The target was a ubiquitin-conjugating enzyme family protein from Entamoeba.

Target sequence: MTKRITGEFAKLQKNKEGWFTVGTYSDDIYQWKVIINGPENSPYEGGKFEVKITLPKEYPHKPPMLVVMTKVYSPIVNPEDHTICHPILQTDNKPGNWAPTSSVYEVLVAFRSMLGSLSTDHVSDTEVAQVLAERPEEFKKTAREWTKLYAK

Starting binder sequence: MDIEEGEHEGIRYRAVFFFNEEEGLYEVILYNLTRRRYYRFRSYHKERLFRFFLRLARRRGLRPR

In silico complex, binder last:
Amino acid sequence: MTKRITGEFAKLQKNKEGWFTVGTYSDDIYQWKVIINGPENSPYEGGKFEVKITLPKEYPHKPPMLVVMTKVYSPIVNPEDHTICHPILQTDNKPGNWAPTSSVYEVLVAFRSMLGSLSTDHVSDTEVAQVLAERPEEFKKTAREWTKLYAK
Amino acid sequence: MDIEEGEHEGIRYRAVFFFNEEEGLYEVILYNLTRRRYYRFRSYHKERLFRFFLRLARRRGLRPR
């Protein structure tokens, strides 16, 4: 359990892809601080987004929890608890759901991809989703403004 | 499945709320029947999406079918 977690953490710290950095909150290996570069060619481009990854005691048999710590204008982020709903975080045994072979890296890839997709297929914030659907240019303008203000 | 329909400012609407068993998530579809377009919203959040469905319908004076 802990060997799996420390192994994944070390692997990601050595990762050279350049779009994220990984650390911990309070030197707790069960609580990761990840800084993710906003997707290119999106209103989040140039932004740095902090996410908190919490690994349960049952990891990897249960998925991690992902909380978006940076304020961001997106339909995928729950306005109350700042969680997201991606298939990889679900445990209903459907294709693309969490499996014990899944990794935090795949969750980070999924988050960045979903953030940049600009879709209403995994809505957590219905007010923002409505703006995206009905007034997409207004959505993009607001998302860029929030990226400049909050995602430094 | 919940369906609400009506006319608002000369445009006929249909709002639909249901669980999509294949995808494993809830859907709201707002049809603009006059202009033949629609908006689709999908979510794992049943209650939040249902309240959104009601809000969309109420703003347009729609009624259960």
């Amino acid at each position: 359990m802990t060997k799996r977690i420390t192994g994944e953490f070390a692997k990601l710290q050595k990762n050279k892809e350049g779009w994220f950095t990984v650390g911990t909150y309070s030197d707790d290996i069960y609580q990761w601080k990840v800084i993710i570069n906003g997707p290119e060619n999106s209103p989040y481009e140039g932004g740095k987004f902090e996410v908190k990854i919490t690994l349960p005691k049952e990891y990897p048999h249960k998925p991690p929890m992902l909380v978006v710590m940076t304020k961001v204008y997106s339909p995928i982020v729950n306005p109350e608890d700042h969680t997201i709903c991606h298939p990889i975080l679900q445990t209903d045994n459907k294709p693309g759901n969490w499996a014990p072979t899944s990794s935090v890296y795949e969750v980070l890839v999924a988050f960045r991809s979903m953030l940049g997709s600009l879709s209403t297929d995994h809505v957590s914030d219905t007010e923002v989703a409505q703006v995206l659907a009905e007034r997409p240019e207004e959505f993009k303008k607001t998302a860029r403004e929030w990226t400049k203000l909050y995602a430094k | 499945m919940d369906i609400e329909e009506g006319e608002h400012e000369g445009i006929r609407y249909r709002a639909v709320f249901f669980f999509n068993e294949e995808e494993g998530l809830y859907e709201v579809i707002l049809y603009n029947l006059t202009r033949r377009r629609y908006y689709r919203f999908r979510s794992y959040h049943k209650e939040r999406l249902f309240r959104f469905f009601l809000r969309l319908a109420r703003r347009r004076g729609l009624r259960p079918r």

All structures and binding outcomes described here were computed rather than measured.

## Mutant 1: R59E

The first change reversed the charge of R59, a residue of the binder's helix that hydrogen-bonded to target Q130. With R59E in place, the binder was predicted to outperform the starting design, and it became the incumbent, the design to beat. E59 kept the bond to Q130, whose amide can partner either side chain. The contacts therefore did not explain the gain, although an acid may have eased repulsion within this arginine-rich helix.

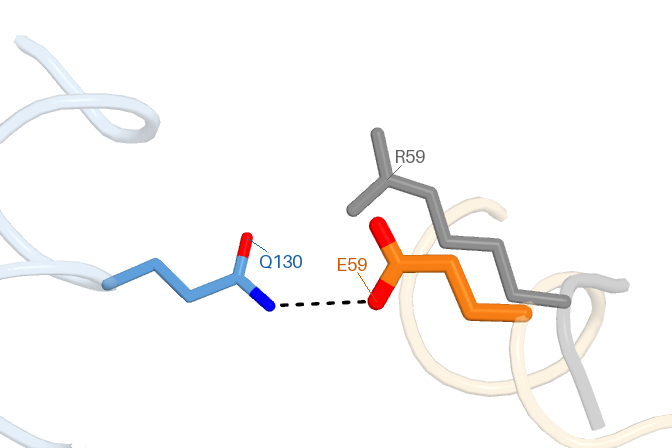
R59E beside target Q130, with the old side chain in gray, the new one in orange and the target in blue. The close-ups each come from a single predicted structure, whose polar contacts are dashed; the text follows the consensus of the predictions, so the two can differ.

## Mutant 2: R42I

R42, on the binder's fourth strand, lay against target D121 and formed backbone-to-backbone hydrogen bonds with target T120, H122 and V123. The R42I mutant was classified as strongly affinity-reducing in the prediction and was discarded. It could not be placed reliably on the target. Isoleucine can make the same backbone bonds, so the loss probably arose from removing a long, positive side chain beside an acid.

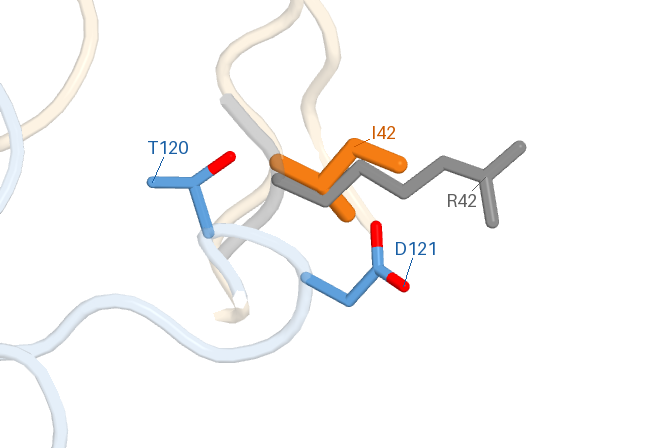
R42I laid onto the earlier design's pose, with target T120 and D121.

## Mutant 3: F52L

F52L reduced a helix side chain that rested on target T126 and Q130. Next to the incumbent, this mutant was predicted to bind about equally well, and it was not adopted. L52 reached only T126, but binder L56 now met Q130, and binder R55 gained hydrogen bonds to Q130 and the T126 backbone. Binder R48 lost its packing with T126. These shifts apparently balanced, suggesting that the aromatic ring was dispensable.

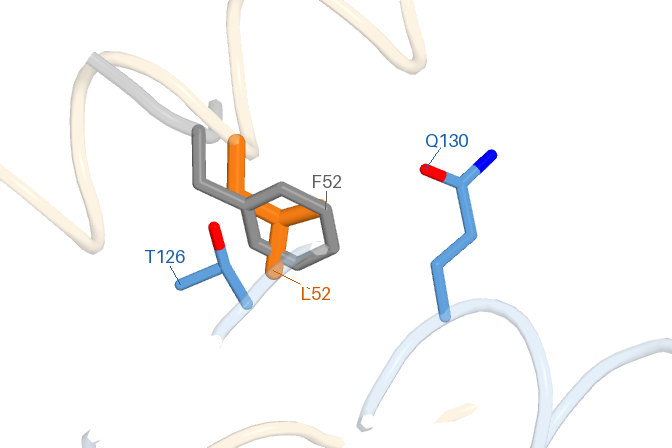
F52L with target T126 and Q130.

## Mutant 4: R48M and F52L

F52L was tried again, now with R48M. In the binder's helix, R48 had touched target T126 and hydrogen-bonded to the backbone of target S124. Carrying both changes, the binder formed a stronger predicted interaction than the incumbent and replaced it.

M48 gave up the hydrogen bond but lay across target V123, S124 and T126, while L52 again touched only T126. Binder F41 gained contact with V123, and R55 made the same new bonds as in mutant 3. Binder R42 lost its backbone bond to target H122, and binder H45 its packing with S124. Since F52L alone had been neutral, the gain probably came from R48M, whose flexible, uncharged side chain could cover the nonpolar parts of V123 and T126.

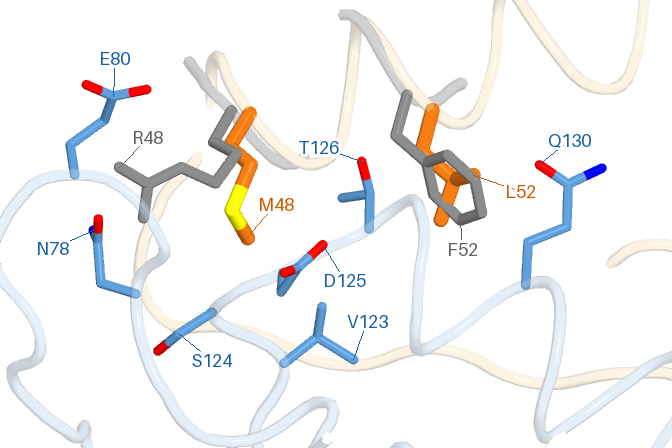
R48M and F52L, with target residues including V123, S124, T126 and Q130.

## Mutant 5: L25R

L25R placed a positive charge on the binder's third strand, where leucine had only grazed target D121 and H122. Binding was predicted to be much weaker than that of the incumbent, which was retained. R25 hydrogen-bonded to the D121 backbone, and the salt bridge with D121 passed from binder R40 to R42. A further arginine may have crowded a site already served by these neighbours.

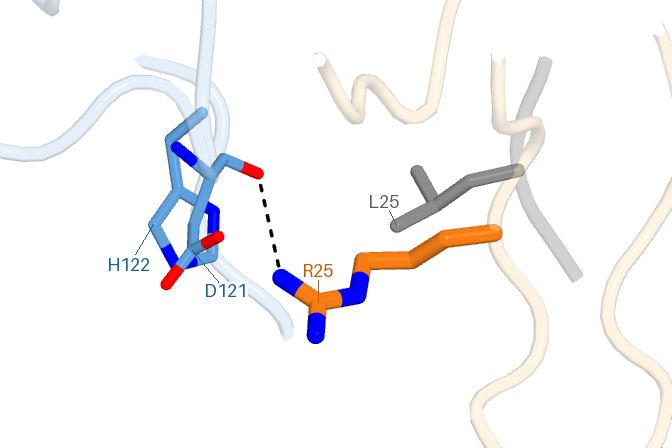
L25R with target D121 and H122.

## Mutant 6: R55G

R55G removed a helix side chain that formed a salt bridge with target E127 and hydrogen bonds with target Q130 and T126, including the latter's backbone. The model indicated a far looser binder than the incumbent, and the change was dropped. No dependable complex emerged. Glycine could replace none of these interactions and may also have destabilised the helix.

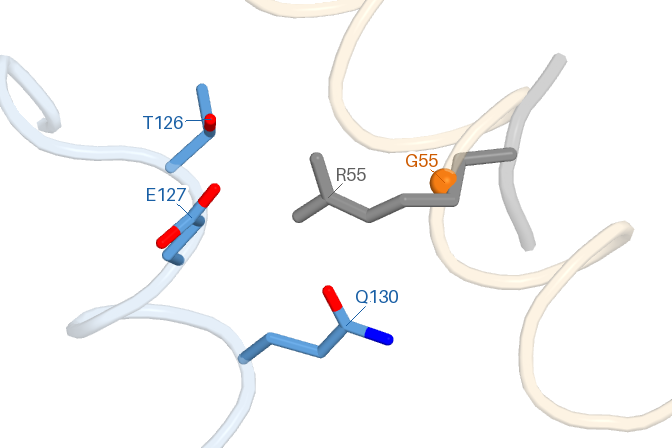
R55G with target T126, E127 and Q130.

## Mutant 7: F41Y and L56M

On the binder's fourth strand, F41 nestled among target T120, V123, A129, Q130 and A133, while L56 in the helix leaned on Q130. With F41Y and L56M in place, the binder was predicted to underperform the incumbent and was set aside.

Y41 lost V123, and M56 scarcely reached Q130, although binder L52 now touched it. Binder R55 lost its bond to the T126 backbone, and binder E59 lost its bond to Q130 while moving clear of the like-charged target E134. Either the added hydroxyl or the methionine could have shifted the helix, and their effects were not separated.

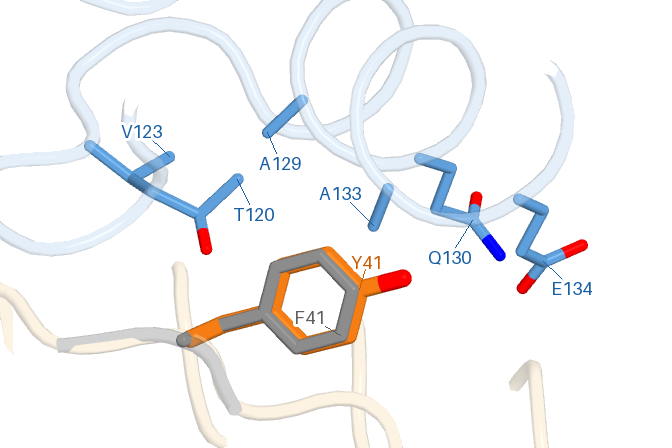
F41Y with target T120, V123, A129, Q130, A133 and E134.

## Mutant 8: Y39E

Y39, also on the binder's fourth strand, lay over target A133 and E134. The Y39E mutant was classed as affinity-reducing in the model and was not kept. E39 touched only A133, and a new salt bridge between binder R42 and target D121 did not compensate. A carboxylate was probably a poor partner for an alanine methyl group with another acid nearby.

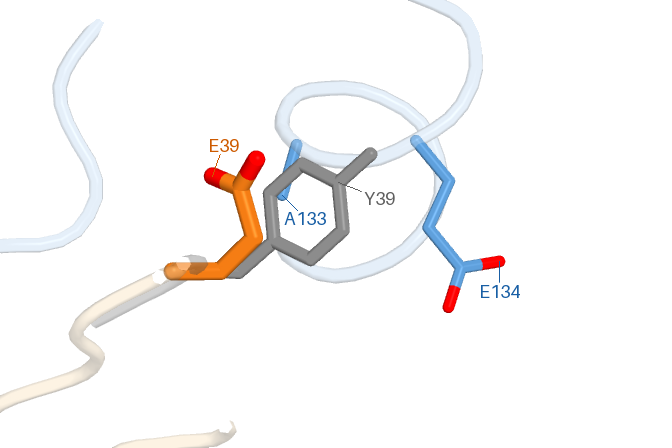
Y39E with target A133 and E134.

## Mutant 9: R42H

R42H put an imidazole ring at the binder position that adjoined target D121 and paired with the backbone of target T120 and V123. Next to the incumbent, the mutant was predicted to bind far worse, and R42 stayed. The binding mode became uncertain. Histidine is polar but short and mostly uncharged, so it presumably could not supply arginine's reach or charge.

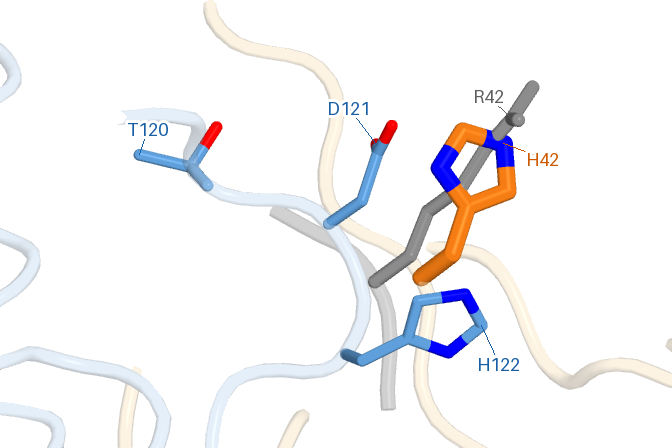
R42H with target T120, D121 and H122.

## Mutant 10: F41V and H45W

F41V shrank the binder side chain seated between target T120, V123, A129, Q130 and A133, and H45W enlarged a binder loop residue touching target C85. Carrying both, the binder had a much weaker predicted interaction than the incumbent and was rejected. The model found no convincing placement. Valine may have left a cavity, or tryptophan may have crowded the loop, but neither was tested alone.

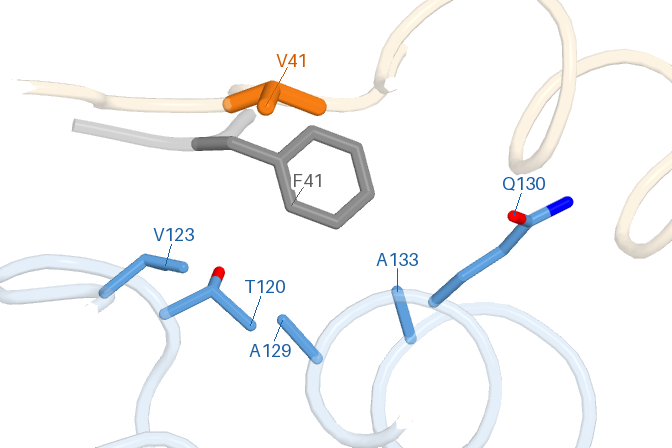
F41V laid onto the earlier design's pose, with target T120, V123, A129, Q130 and A133.

## Mutant 11: R55F

R55F offered an aromatic ring in place of the binder arginine that engaged target T126, E127 and Q130. Its computed binding was far weaker than the incumbent's, so it was not carried forward. As with glycine, no reliable complex was obtained. Because phenylalanine retained bulk, the two results together suggested that this site needed charge and hydrogen-bond donors.

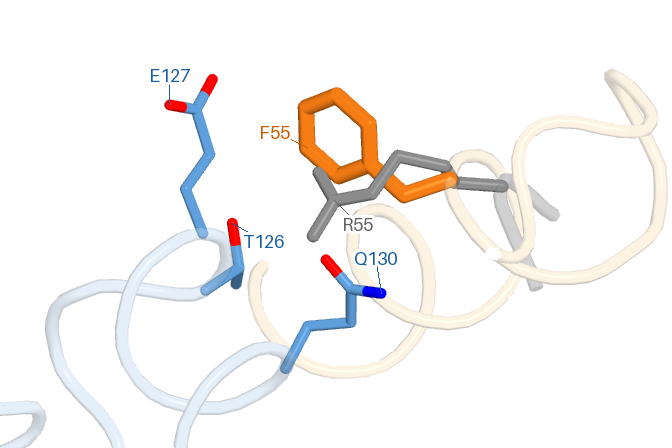
R55F with target T126, E127 and Q130.

## Mutant 12: Y39W

Y39W enlarged the binder's aromatic side chain over target A133 and E134. The prediction pointed to a much looser binder, and the incumbent stood. W39 touched A133 and hydrogen-bonded to its backbone but no longer reached E134. These contacts did little to explain so large a loss, though the indole may have been too bulky to sit comfortably.

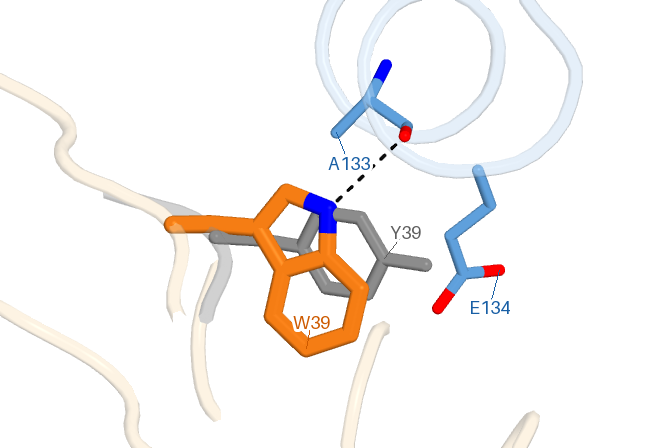
Y39W with target A133 and E134.

## Mutant 13: R40T

Binder R40, on the fourth strand, formed a salt bridge with target D121 and a backbone hydrogen bond to target T120. With R40T in place, the binder was predicted to fall far short of the incumbent and was discarded. Its position on the target was poorly defined. Threonine generally suits a strand, so the missing charge pair was the likelier cause.

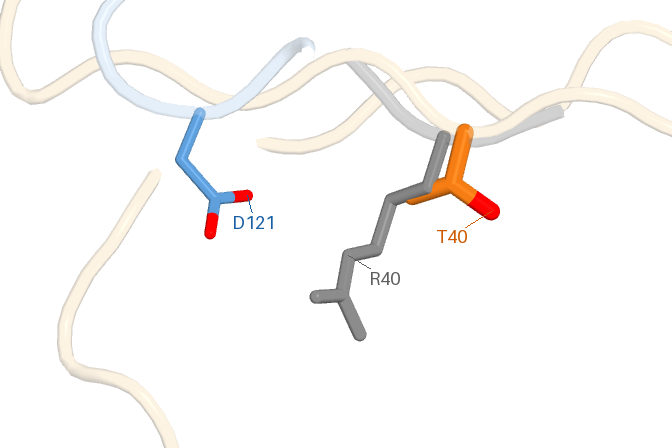
R40T with target D121.

## Mutant 14: Y39L

Y39L exchanged the binder tyrosine over target A133 and E134 for a smaller, aliphatic residue. The change was classified as affinity-enhancing in the prediction, and the mutant became the incumbent. L39 touched only A133. Glutamate and tryptophan had also lost E134, so that loss could not distinguish the outcomes. More plausibly, A133 suited a nonpolar partner of moderate size.

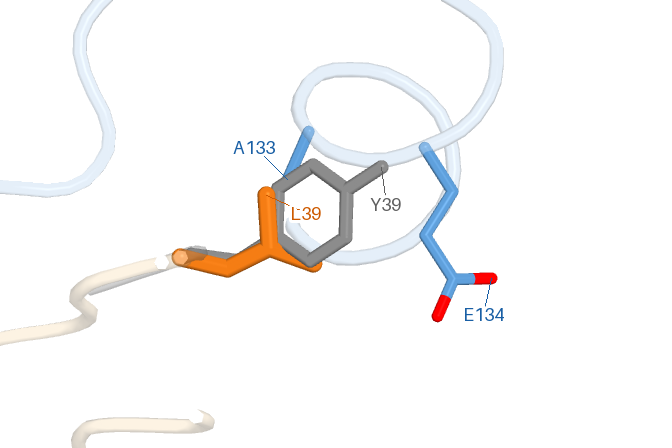
Y39L with target A133 and E134.

## Mutant 15: F41L and R60E

F41L removed the binder's ring from among target T120, V123, A129, Q130 and A133, while R60E reversed a binder helix charge that paired with target E134. Next to the incumbent, the mutant was expected to bind far worse, and neither change was kept. No trustworthy complex was modelled. Poorer filling by leucine and repulsion between E60 and E134 were both plausible causes.

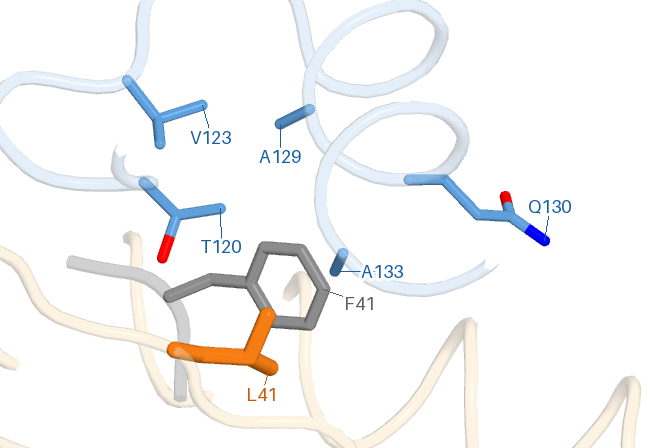
F41L with target T120, V123, A129, Q130 and A133.

## Mutant 16: L39Y and R42Q

L39Y restored the binder's tyrosine beside target A133, and R42Q neutralised the binder residue that flanked target D121 and paired with the T120 and V123 backbone. Carrying both, the binder formed a far weaker predicted interaction than the incumbent and was rejected. It had no well-defined position on the target. Earlier designs had docked reliably with Y39, so suspicion fell mainly on R42Q, in keeping with the isoleucine and histidine results.

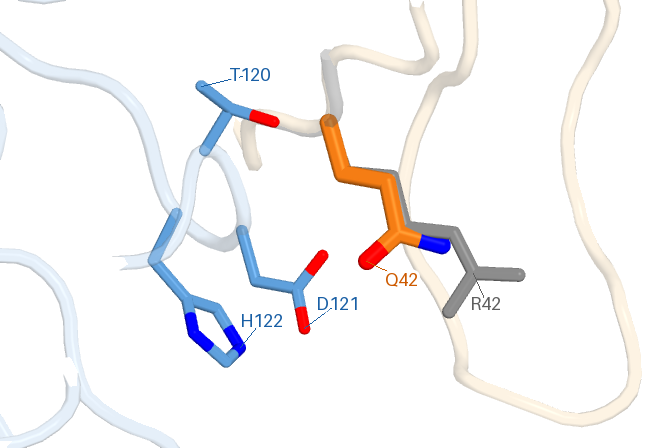
R42Q with target T120, D121 and H122.

## The final design and the target's preferences

The best design was mutant 14, which carried Y39L, R48M, F52L and R59E. It had a confidently modelled interface and was predicted to bind far better than the starting design.

Final binder sequence: MDIEEGEHEGIRYRAVFFFNEEEGLYEVILYNLTRRRYLRFRSYHKEMLFRLFLRLARERGLRPR

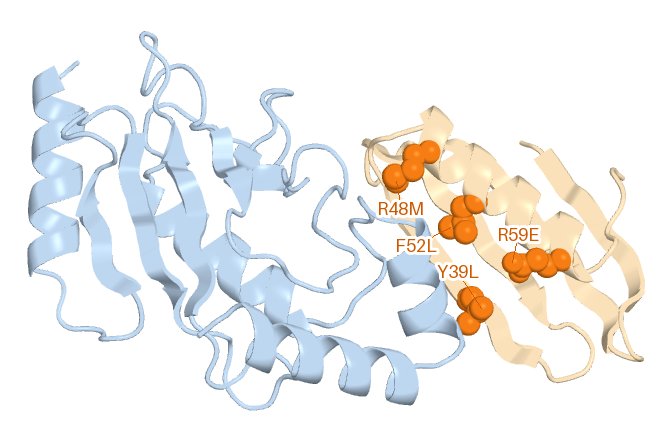
The final complex, with the target in pale blue, the binder in pale orange and the side chains that differ from the start as orange spheres.

The predictions favoured a binder strand paired with the target's T120 to V123 loop, with arginines at binder positions 40 and 42 flanking target D121. In the binder's helix, they favoured R55, joined to target T126, E127 and Q130. Every replacement of these arginines left the complex uncertain. Binder F41, enclosed by the target's loop and helix, and binder R60, opposite target E134, also appeared worth keeping, although they were only altered alongside other changes.

Around this core, the predictions favoured medium-sized nonpolar side chains on the binder: leucine at 39 against target A133, and methionine at 48 across target V123 to T126. Leucine sufficed at 52, and glutamate was preferred to arginine at 59. They disfavoured an acid or tryptophan at 39 and an extra arginine at 25, even where these brought a new hydrogen bond or salt bridge.